Designing a minibinder for the acyl carrier protein TtuC

How do you cover a greasy patch that has acids on one side and bases on another? That is the problem posed by this site on TtuC, an acyl carrier protein from Teredinibacter turnerae. Valines, alanines and isoleucines lie among serines, charged side chains and exposed backbone, and any polar group that a binder buries gives up its contact with water.

The target sequence: MTTVETLEPTITAEDVQQWLAEYIADVLEISESAIDFDTPFHQFGLDSSAVVGLVADLSEWSGVAIGIKSIRKNNSIHALSQFIAAK

The starting binder, a helical protein of 89 residues: SEEVIERILKVIESGDRKAIKRLYRELEREKRRGAKYSGAMFYIIFLAYMYMGRIPLEKIRELLRRAQNPELEAEVMAELDDIEDELMQ

In silico complex, binder last:
Amino acid sequence: MTTVETLEPTITAEDVQQWLAEYIADVLEISESAIDFDTPFHQFGLDSSAVVGLVADLSEWSGVAIGIKSIRKNNSIHALSQFIAAK
Amino acid sequence: SEEVIERILKVIESGDRKAIKRLYRELEREKRRGAKYSGAMFYIIFLAYMYMGRIPLEKIRELLRRAQNPELEAEVMAELDDIEDELMQ
Repeated sequence: MTTVETLEPTITAEDVQQWLAEYIADVLEISESAIDFDTPFHQFGLDSSAVVGLVADLSEWSGVAIGIKSIRKNNSIHALSQFIAAK
Repeated sequence: SEEVIERILKVIESGDRKAIKRLYRELEREKRRGAKYSGAMFYIIFLAYMYMGRIPLEKIRELLRRAQNPELEAEVMAELDDIEDELMQ
């Protein structure tokens, strides 16, 4: 009855996408409407230290342990959000 | 330089997560103003922050020294990936 071992985080991919869009828009000082969910993070102009900081903040907000390797493999808002929601 | 390394180690040794995060932001600001800090340095501080106390200080010092040499950065990055994998187990 405690089935719900799939009571994992209820964070959806859409929640993560919104958080990332707001975060990146704030860091880059651009409109959220300019954020493309399929553009790799490095092509937005985020340098390595900003990307590492993003991973730390996202891990804390989401409650999901996210590694630096994971963001290299899932290097866009779309890819990273799907990776986190599948946890 | 050794001064930056000692600065980083002193903060990490304090065990104060908030102080480590403030240090990270200070170093980012210095980088934007022209300081030559490698991405490996930020990755090392990230691991120390996320996994408090799980990496011995002398290991952090050794990694930071190697991270100052651009010729060693790829090797250090690969080692950091391995350390991260171990810590995430």

All structures and effects here come from computation, not experiment. Each mutant is built on the running best, initially the starting binder, and compared with it. Substituted residues always belong to the binder, and the partners they touch belong to the target.

The first mutant combines Lys21→Glu, Glu28→Asp and Asp81→Thr. Lys21 forms salt bridges with target Asp57 and Glu60, Glu28 rests against Ser49, and Asp81 touches Lys69 and pairs with Arg72. Predicted affinity goes sharply down. No reliable bound structure emerges, but a likely cause is that Glu21 faces acids with a negative charge of its own, while Thr81 cannot form a salt bridge.

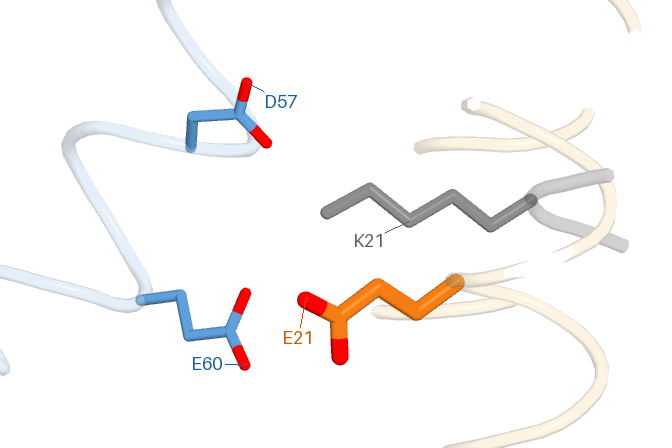
Lys21→Glu beside target Asp57 and Glu60, with the old side chain gray, the new one orange and target residues blue. Only one of the repeated predictions is pictured each time, with dashes for its possible hydrogen bonds; the text goes by what most predictions agree on, which may be fewer bonds.

Next come Glu28→Gln, Glu84→Arg and Met88→Leu. Glu28 touches target Ser49, Glu84 hydrogen-bonds to the backbone of Ile68 and Lys69, and Met88 lies against Ala65 and Gly67. The outcome is a large loss of predicted binding, with no trustworthy placement of the binder. Arg84 is a plausible culprit, since its side chain cannot accept hydrogen bonds from backbone amides and brings positive charge toward Lys69.

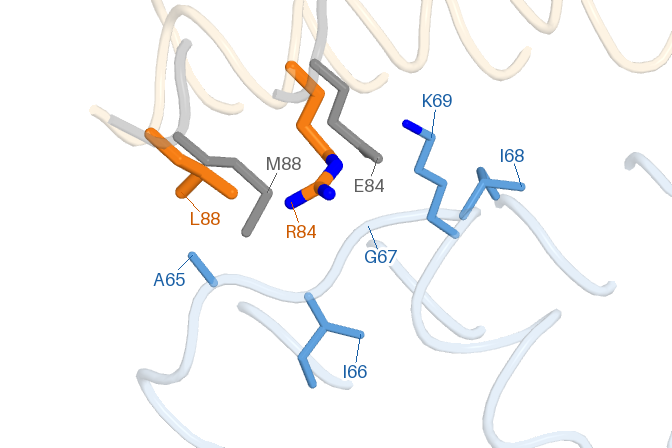
Glu84→Arg and Met88→Leu along target Ala65 through Lys69.

Arg17→His and Lys21→Asn replace the binder's salt-bridge partners for target Asp57 and Glu60, while Phe46→Trp enlarges a ring that sits on Val52, Val55, Ala56 and Ile68. Swapped into the running best, these changes severely impair modelled binding. The complex is too uncertain to read, so lost charge pairing and crowding by tryptophan both remain possible causes.

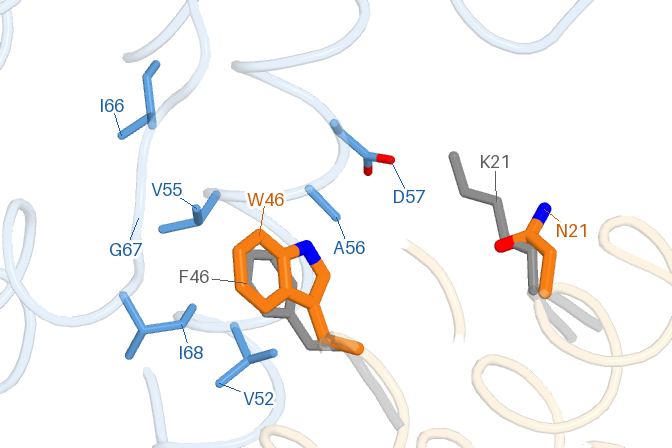
Phe46→Trp and Lys21→Asn near target Val52, Val55, Ala56, Asp57 and Ile68.

Glu84→Tyr and Met88→Asn alter the residues that meet the target stretch from Ala65 to Lys69. Computed affinity falls steeply. Tyr84 bonds to the backbone of Gly67 instead of Ile68 and Lys69, Asn88 only grazes Ala65, and binder Phe46 loses Ile68. Disturbing this edge seems to loosen the central packing as well.

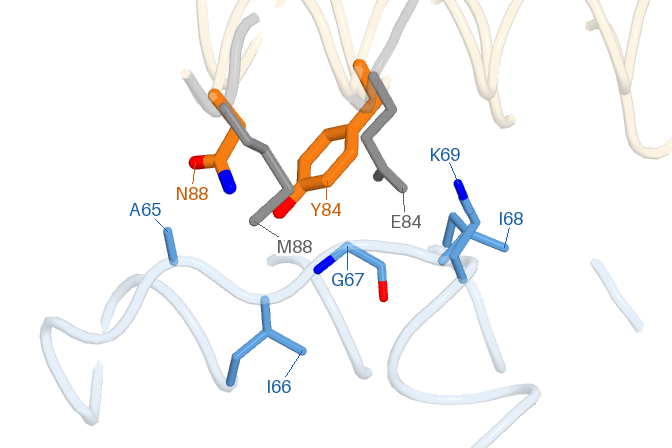
Glu84→Tyr and Met88→Asn beside target Ala65 through Lys69.

Another mutant carries Tyr24→His, Phe46→Met and Met88→Gln. Tyr24 bonds to the backbone of target Ser49 and Gly53, Phe46 covers the hydrophobic patch, and Met88 meets Ala65 and Gly67. The predicted result is a large loss of binding. His24 keeps only the Ser49 bond, Met46 reaches Val52 and Ile68 but misses Val55 and Ala56, and Gln88 makes little contact. Thinner coverage probably contributes, as may the loss of binder Arg17's bridge to Glu60.

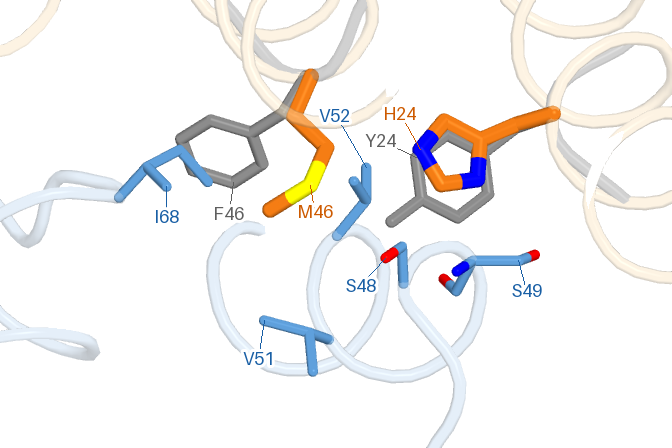
Phe46→Met and Tyr24→His near target Ser49, Val52 and Ile68, with the old binder laid onto the new pose.

Phe42→His and Phe46→Leu change the rings lying on target Ser49 and the hydrophobic patch, respectively. Put into the running best, the pair greatly weakens predicted binding. His42 finds no lasting partner, Leu46 sits on Ser48 and Ile68, and the binder shifts, breaking its salt bridges to Asp57 and Glu60. The phenyl rings may help hold the whole binder in register.

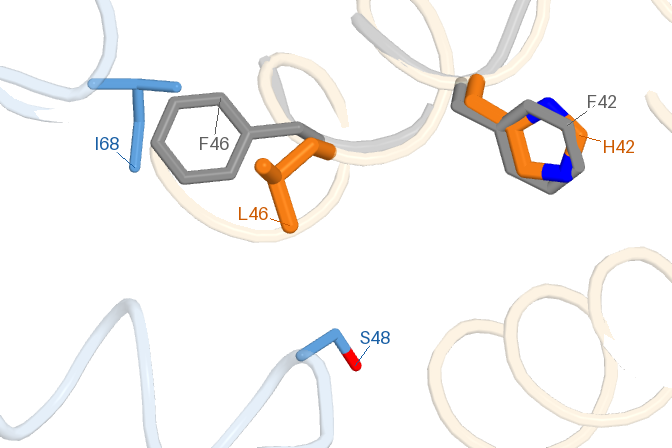
Phe46→Leu and Phe42→His near target Ser48 and Ile68, with the old binder laid onto the new pose.

Arg17→Tyr replaces a salt-bridge partner of target Glu60, and Met50→Thr shortens a side chain touching Ala56. Expected affinity is far lower. Neither new residue holds a steady contact, and elsewhere binder Lys21 loses its bridge to Asp57 and binder Tyr49 lets go of Glu60. The contacts around these acids appear to depend on one another.

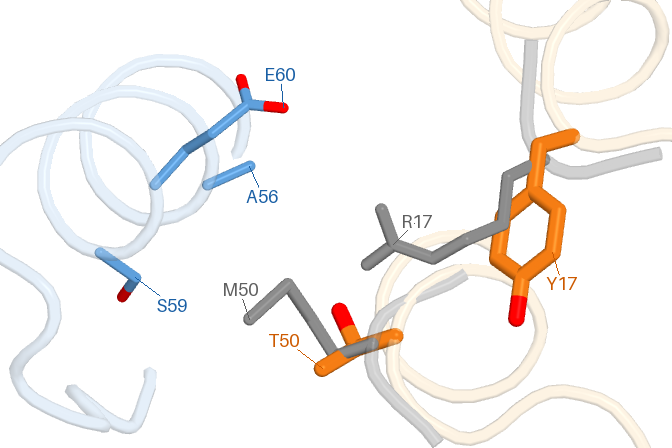
Met50→Thr and Arg17→Tyr with target Ala56, Ser59 and Glu60.

Tyr24→Glu, Glu28→His and Tyr49→Met come together. The first two original residues meet target Ser49, while binder Tyr49 hydrogen-bonds to Glu60. The outcome is a major loss of computed binding, and the binder's position is unresolved. Removing both tyrosine hydroxyls probably costs hydrogen bonds, and Glu24 adds an acid near an already acidic surface.

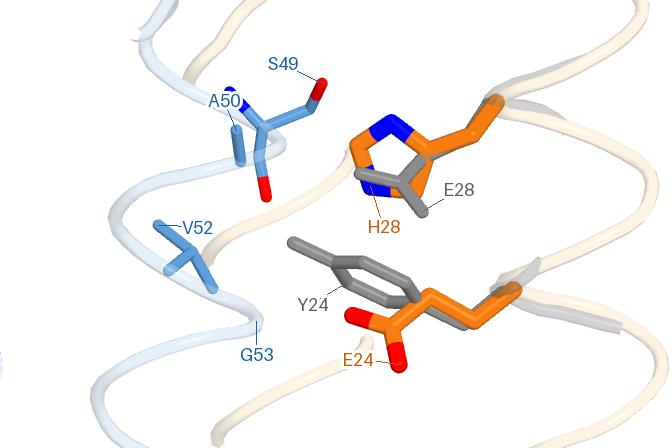
Tyr24→Glu and Glu28→His near target Ser49, Ala50, Val52 and Gly53, with the mutant laid onto the earlier pose.

Lys21→Glu returns, now with Tyr43→Leu. The lysine pairs with target Asp57 and Glu60, and the tyrosine leans on Ile68. Introduced into the running best, they badly impair predicted binding, leaving no dependable complex. Both mutants containing Glu21 behave this way, which points toward charge repulsion without isolating it.

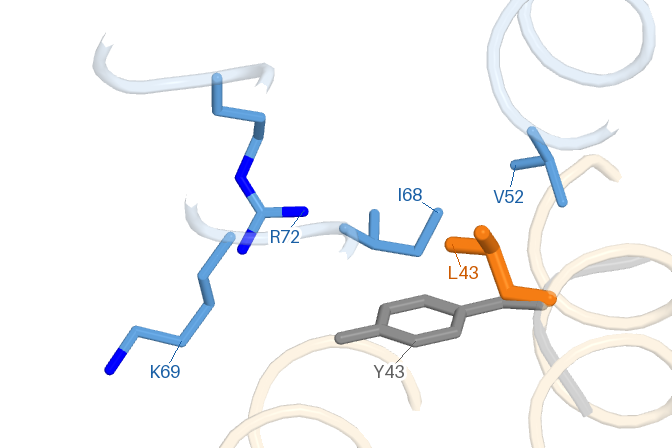
Tyr43→Leu near target Val52, Ile68, Lys69 and Arg72, with the mutant laid onto the earlier pose.

Lys21→Arg, Tyr24→Leu and Phe46→Tyr change, in turn, a partner of target Asp57 and Glu60, a ring bonded to the backbone of Ser49 and Gly53, and the ring on the hydrophobic patch. Predicted affinity goes up, and all three substitutions enter the running best. Arg21 bridges to Asp57, Leu24 just brushes Val52, and Tyr46 keeps Val52, Val55, Ala56 and Ile68, while binder Phe42 gains Val52. Charge and aromatic coverage survive, and a smaller residue at 24 may let the helices settle differently. No single substitution can take the credit, but Tyr24's hydrogen bonds are evidently dispensable in this combination.

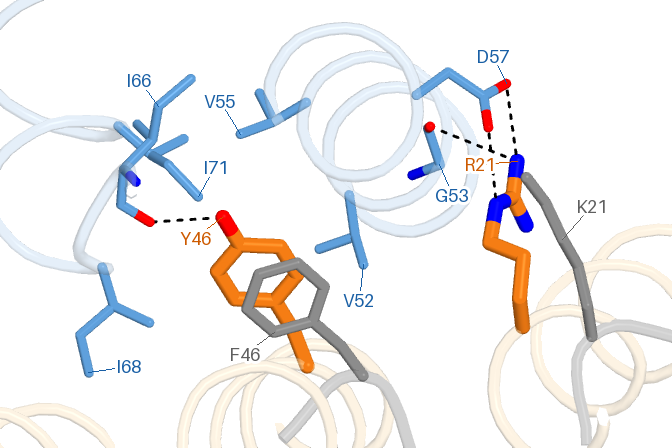
Phe46→Tyr and Lys21→Arg with target Val52, Val55, Asp57, Ile66, Ile68 and Ile71.

Arg17→Asp and Asp81→Tyr act on opposite edges of the site, where the old residues pair with target Glu60 and Arg72. The modelled outcome is a large loss of binding, with no clear docking arrangement. Presumably one attraction turns into repulsion while the other disappears.

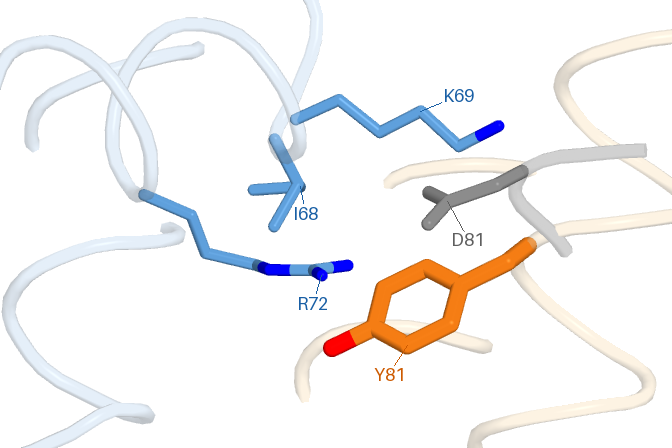
Asp81→Tyr beside target Ile68, Lys69 and Arg72.

Gly39→Gln, Tyr49→Ala and Asp81→Trp follow. Gly39 skims target Ser48, Tyr49 touches Ala56 and bonds to Glu60, and Asp81 meets Lys69 and Arg72. Swapped in together, they sharply reduce predicted binding. There is no credible structure to inspect, but alanine cannot supply the tyrosine's hydrogen bond, nor tryptophan the aspartate's charge, and either could matter.

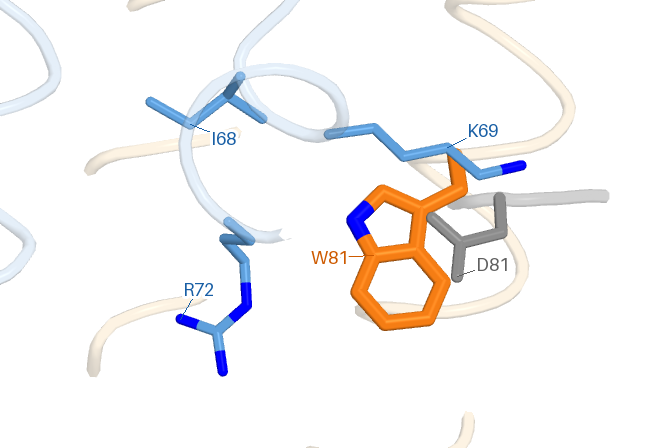
Asp81→Trp beside target Ile68, Lys69 and Arg72.

Leu24→Phe, Glu28→Ser and Tyr43→His replace a light contact with target Val52 and firmer ones with Ser49 and Ile68. Computed affinity drops a long way. Phe24 lies against Val52 and Gly53, and binder Arg25 gains a bridge to Asp57, but Ser28 and His43 scarcely reach the target. Weaker packing at Ser49 and Ile68 may outweigh those additions.

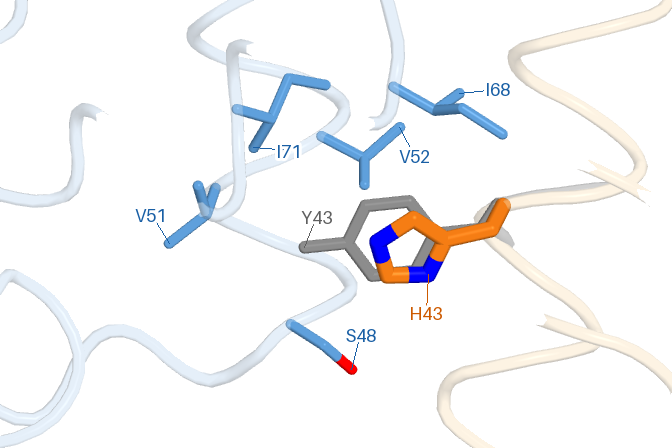
Tyr43→His among target Ser48, Val51, Val52, Ile68 and Ile71.

Phe42→Tyr adds a hydroxyl to the ring on target Ser49 and Val52, and Tyr43→Leu replaces a ring on Ile68. The outcome is no real change in predicted binding, so neither is carried forward. Tyr42 keeps the same partners, Leu43 touches Val52 and Ile68, and binder Arg21 settles against Ala56, Asp57 and Glu60. Position 43 seems to need nonpolar contact more than an aromatic ring.

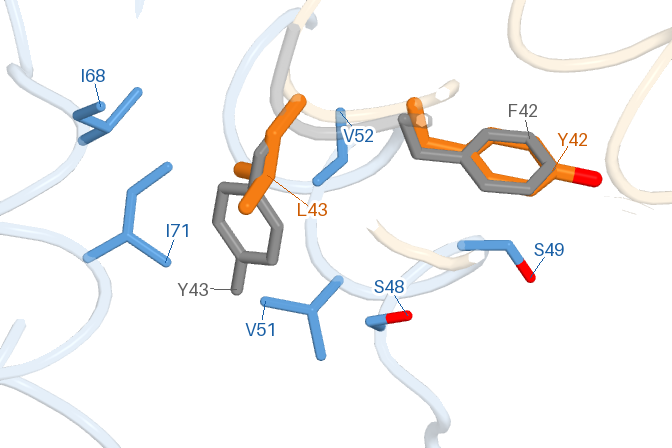
Tyr43→Leu and Phe42→Tyr with target Ser48, Ser49, Val52 and Ile68.

Arg21→Lys, Phe42→Tyr and Glu84→Lys alter the contacts with target Asp57, with Ser49 and Val52, and with the backbone of Ile68 and Lys69. Placed in the running best, they severely impair expected binding, and no convincing complex forms. Lys21 and Tyr42 are tolerated in other designs, so suspicion falls on the charge reversal at 84.

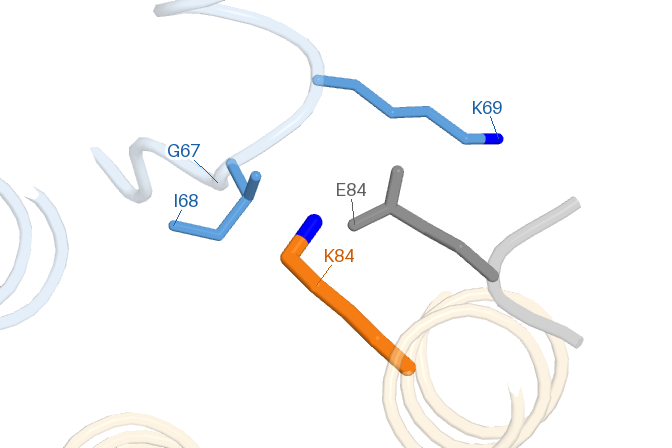
Glu84→Lys beside target Gly67, Ile68 and Lys69.

Arg21→Met and Glu84→Ile put nonpolar side chains in place of those bonding to target Asp57 and the backbone of Ile68 and Lys69. Predicted affinity is much lower. Met21 rests on Ala56 and Asp57, and Ile84 on Ile68, but the polar bonds are gone, as is binder Arg17's bridge to Glu60. Simply filling the space appears insufficient.

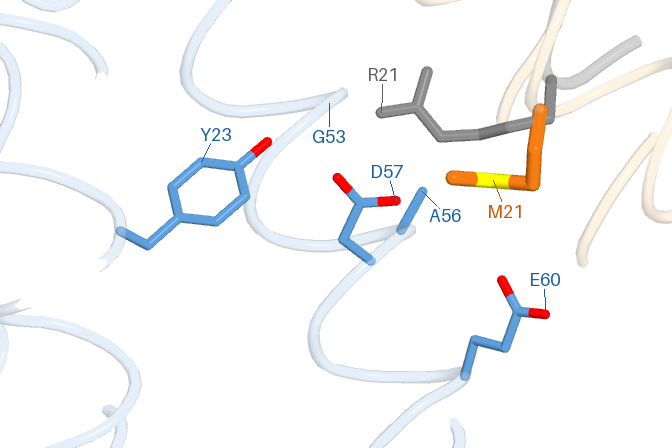
Arg21→Met with target Tyr23, Gly53, Ala56, Asp57 and Glu60.

Glu28→Met changes a neighbor of target Ser49, while Glu84→Asp shortens the acid bonded to the backbone of Ile68 and Lys69. The result is a large loss of modelled binding. Met28 moves onto Ala50, Asp84 retains only the Ile68 bond and no longer nestles against Gly67 and Ile68, and binder Arg17 loses Glu60. Reach may matter as well as charge at 84, although Met28 could share the blame.

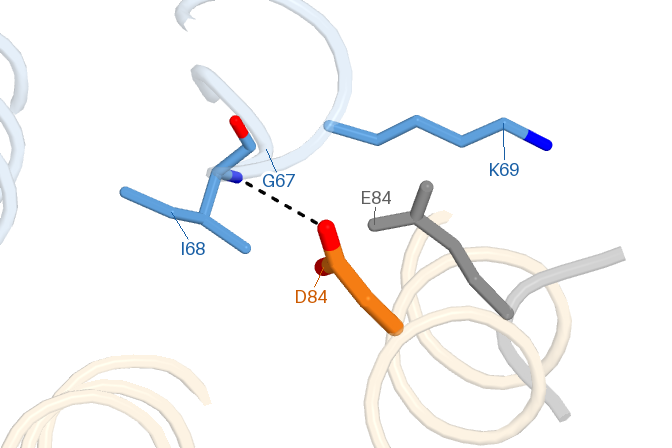
Glu84→Asp beside target Gly67, Ile68 and Lys69.

Gly39→His adds a side chain where the binder hardly meets target Ser48, and Tyr43→Leu again replaces a ring on Ile68. Swapped into the running best, the pair boosts predicted binding, and both are kept. His39 presses against Ser48 and hydrogen-bonds to it, while Leu43 holds Ile68. Elsewhere on the binder, Arg21 gains packing on Ala56, Asp57 and Glu60, and Lys31 loses its bridge to Asp47. Leu43 and the same Arg21 packing brought no gain alongside Tyr42, so the new Ser48 contact is the likelier explanation, though His39 is never tested alone.

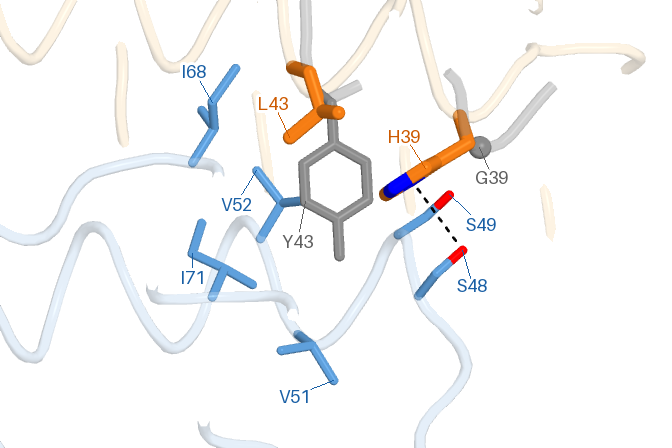
Tyr43→Leu and Gly39→His with target Ser48, Ser49, Val52 and Ile68.

Phe42→Asn and Glu84→Leu replace the ring on target Ser49 and Val52 and the acid bonded to the Ile68 backbone. Computed affinity is sharply down, and the binder has no well-defined position. Asparagine probably covers too little surface, and a leucine side chain cannot make the hydrogen bond.

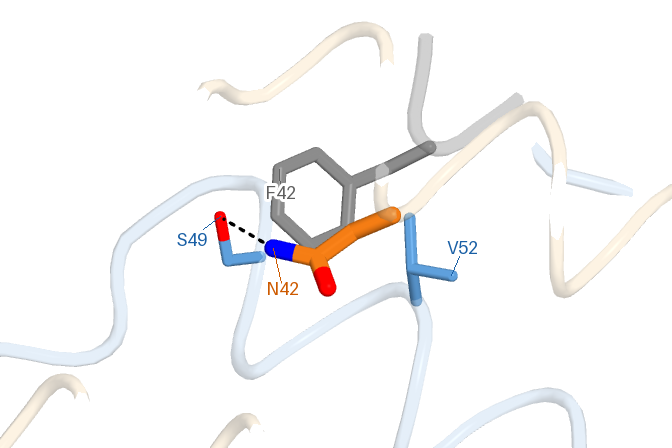
Phe42→Asn beside target Ser49 and Val52.

The best design overall carries Lys21→Arg, Tyr24→Leu, Gly39→His, Tyr43→Leu and Phe46→Tyr, and is predicted to bind better than the start.

Its sequence: SEEVIERILKVIESGDRKAIRRLLRELEREKRRGAKYSHAMFLIIYLAYMYMGRIPLEKIRELLRRAQNPELEAEVMAELDDIEDELMQ

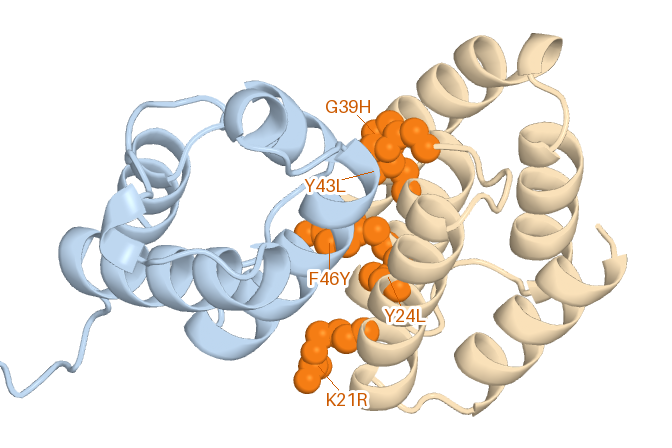
The whole final complex, with the target pale blue, the binder pale orange and side chains that differ from the start as orange spheres.

At the center of this site, the predictions favor aromatic and nonpolar side chains. Binder Tyr46 spans target Val52, Val55, Ala56, Ile66, Ile68 and Ile71 and hydrogen-bonds to the Ile66 backbone. Beside it, phenylalanine or tyrosine suits binder position 42, leucine or tyrosine suits 43, and leucine serves at 24. Histidine at 39 offers a polar partner to target Ser48.

Around that center, they favor complementary charge. Binder Arg17, a basic residue at 21 and the hydroxyl of Tyr49 face target Asp57 and Glu60, while binder Asp81 and Asp85 face target Arg72 and Lys69. Glutamate at binder position 84 appears to have both the length and the chemistry to engage the target backbone at Ile68.

The changes to avoid are reversing or removing charge at binder positions 17, 21 and 81, replacing Glu84, and trading the rings at 42 and 46 for smaller side chains. Every mutant that alters binder Glu28 or Tyr49 is also predicted to bind much worse. Because all these substitutions come in combinations, the broad pattern is firmer than the verdict on any single residue.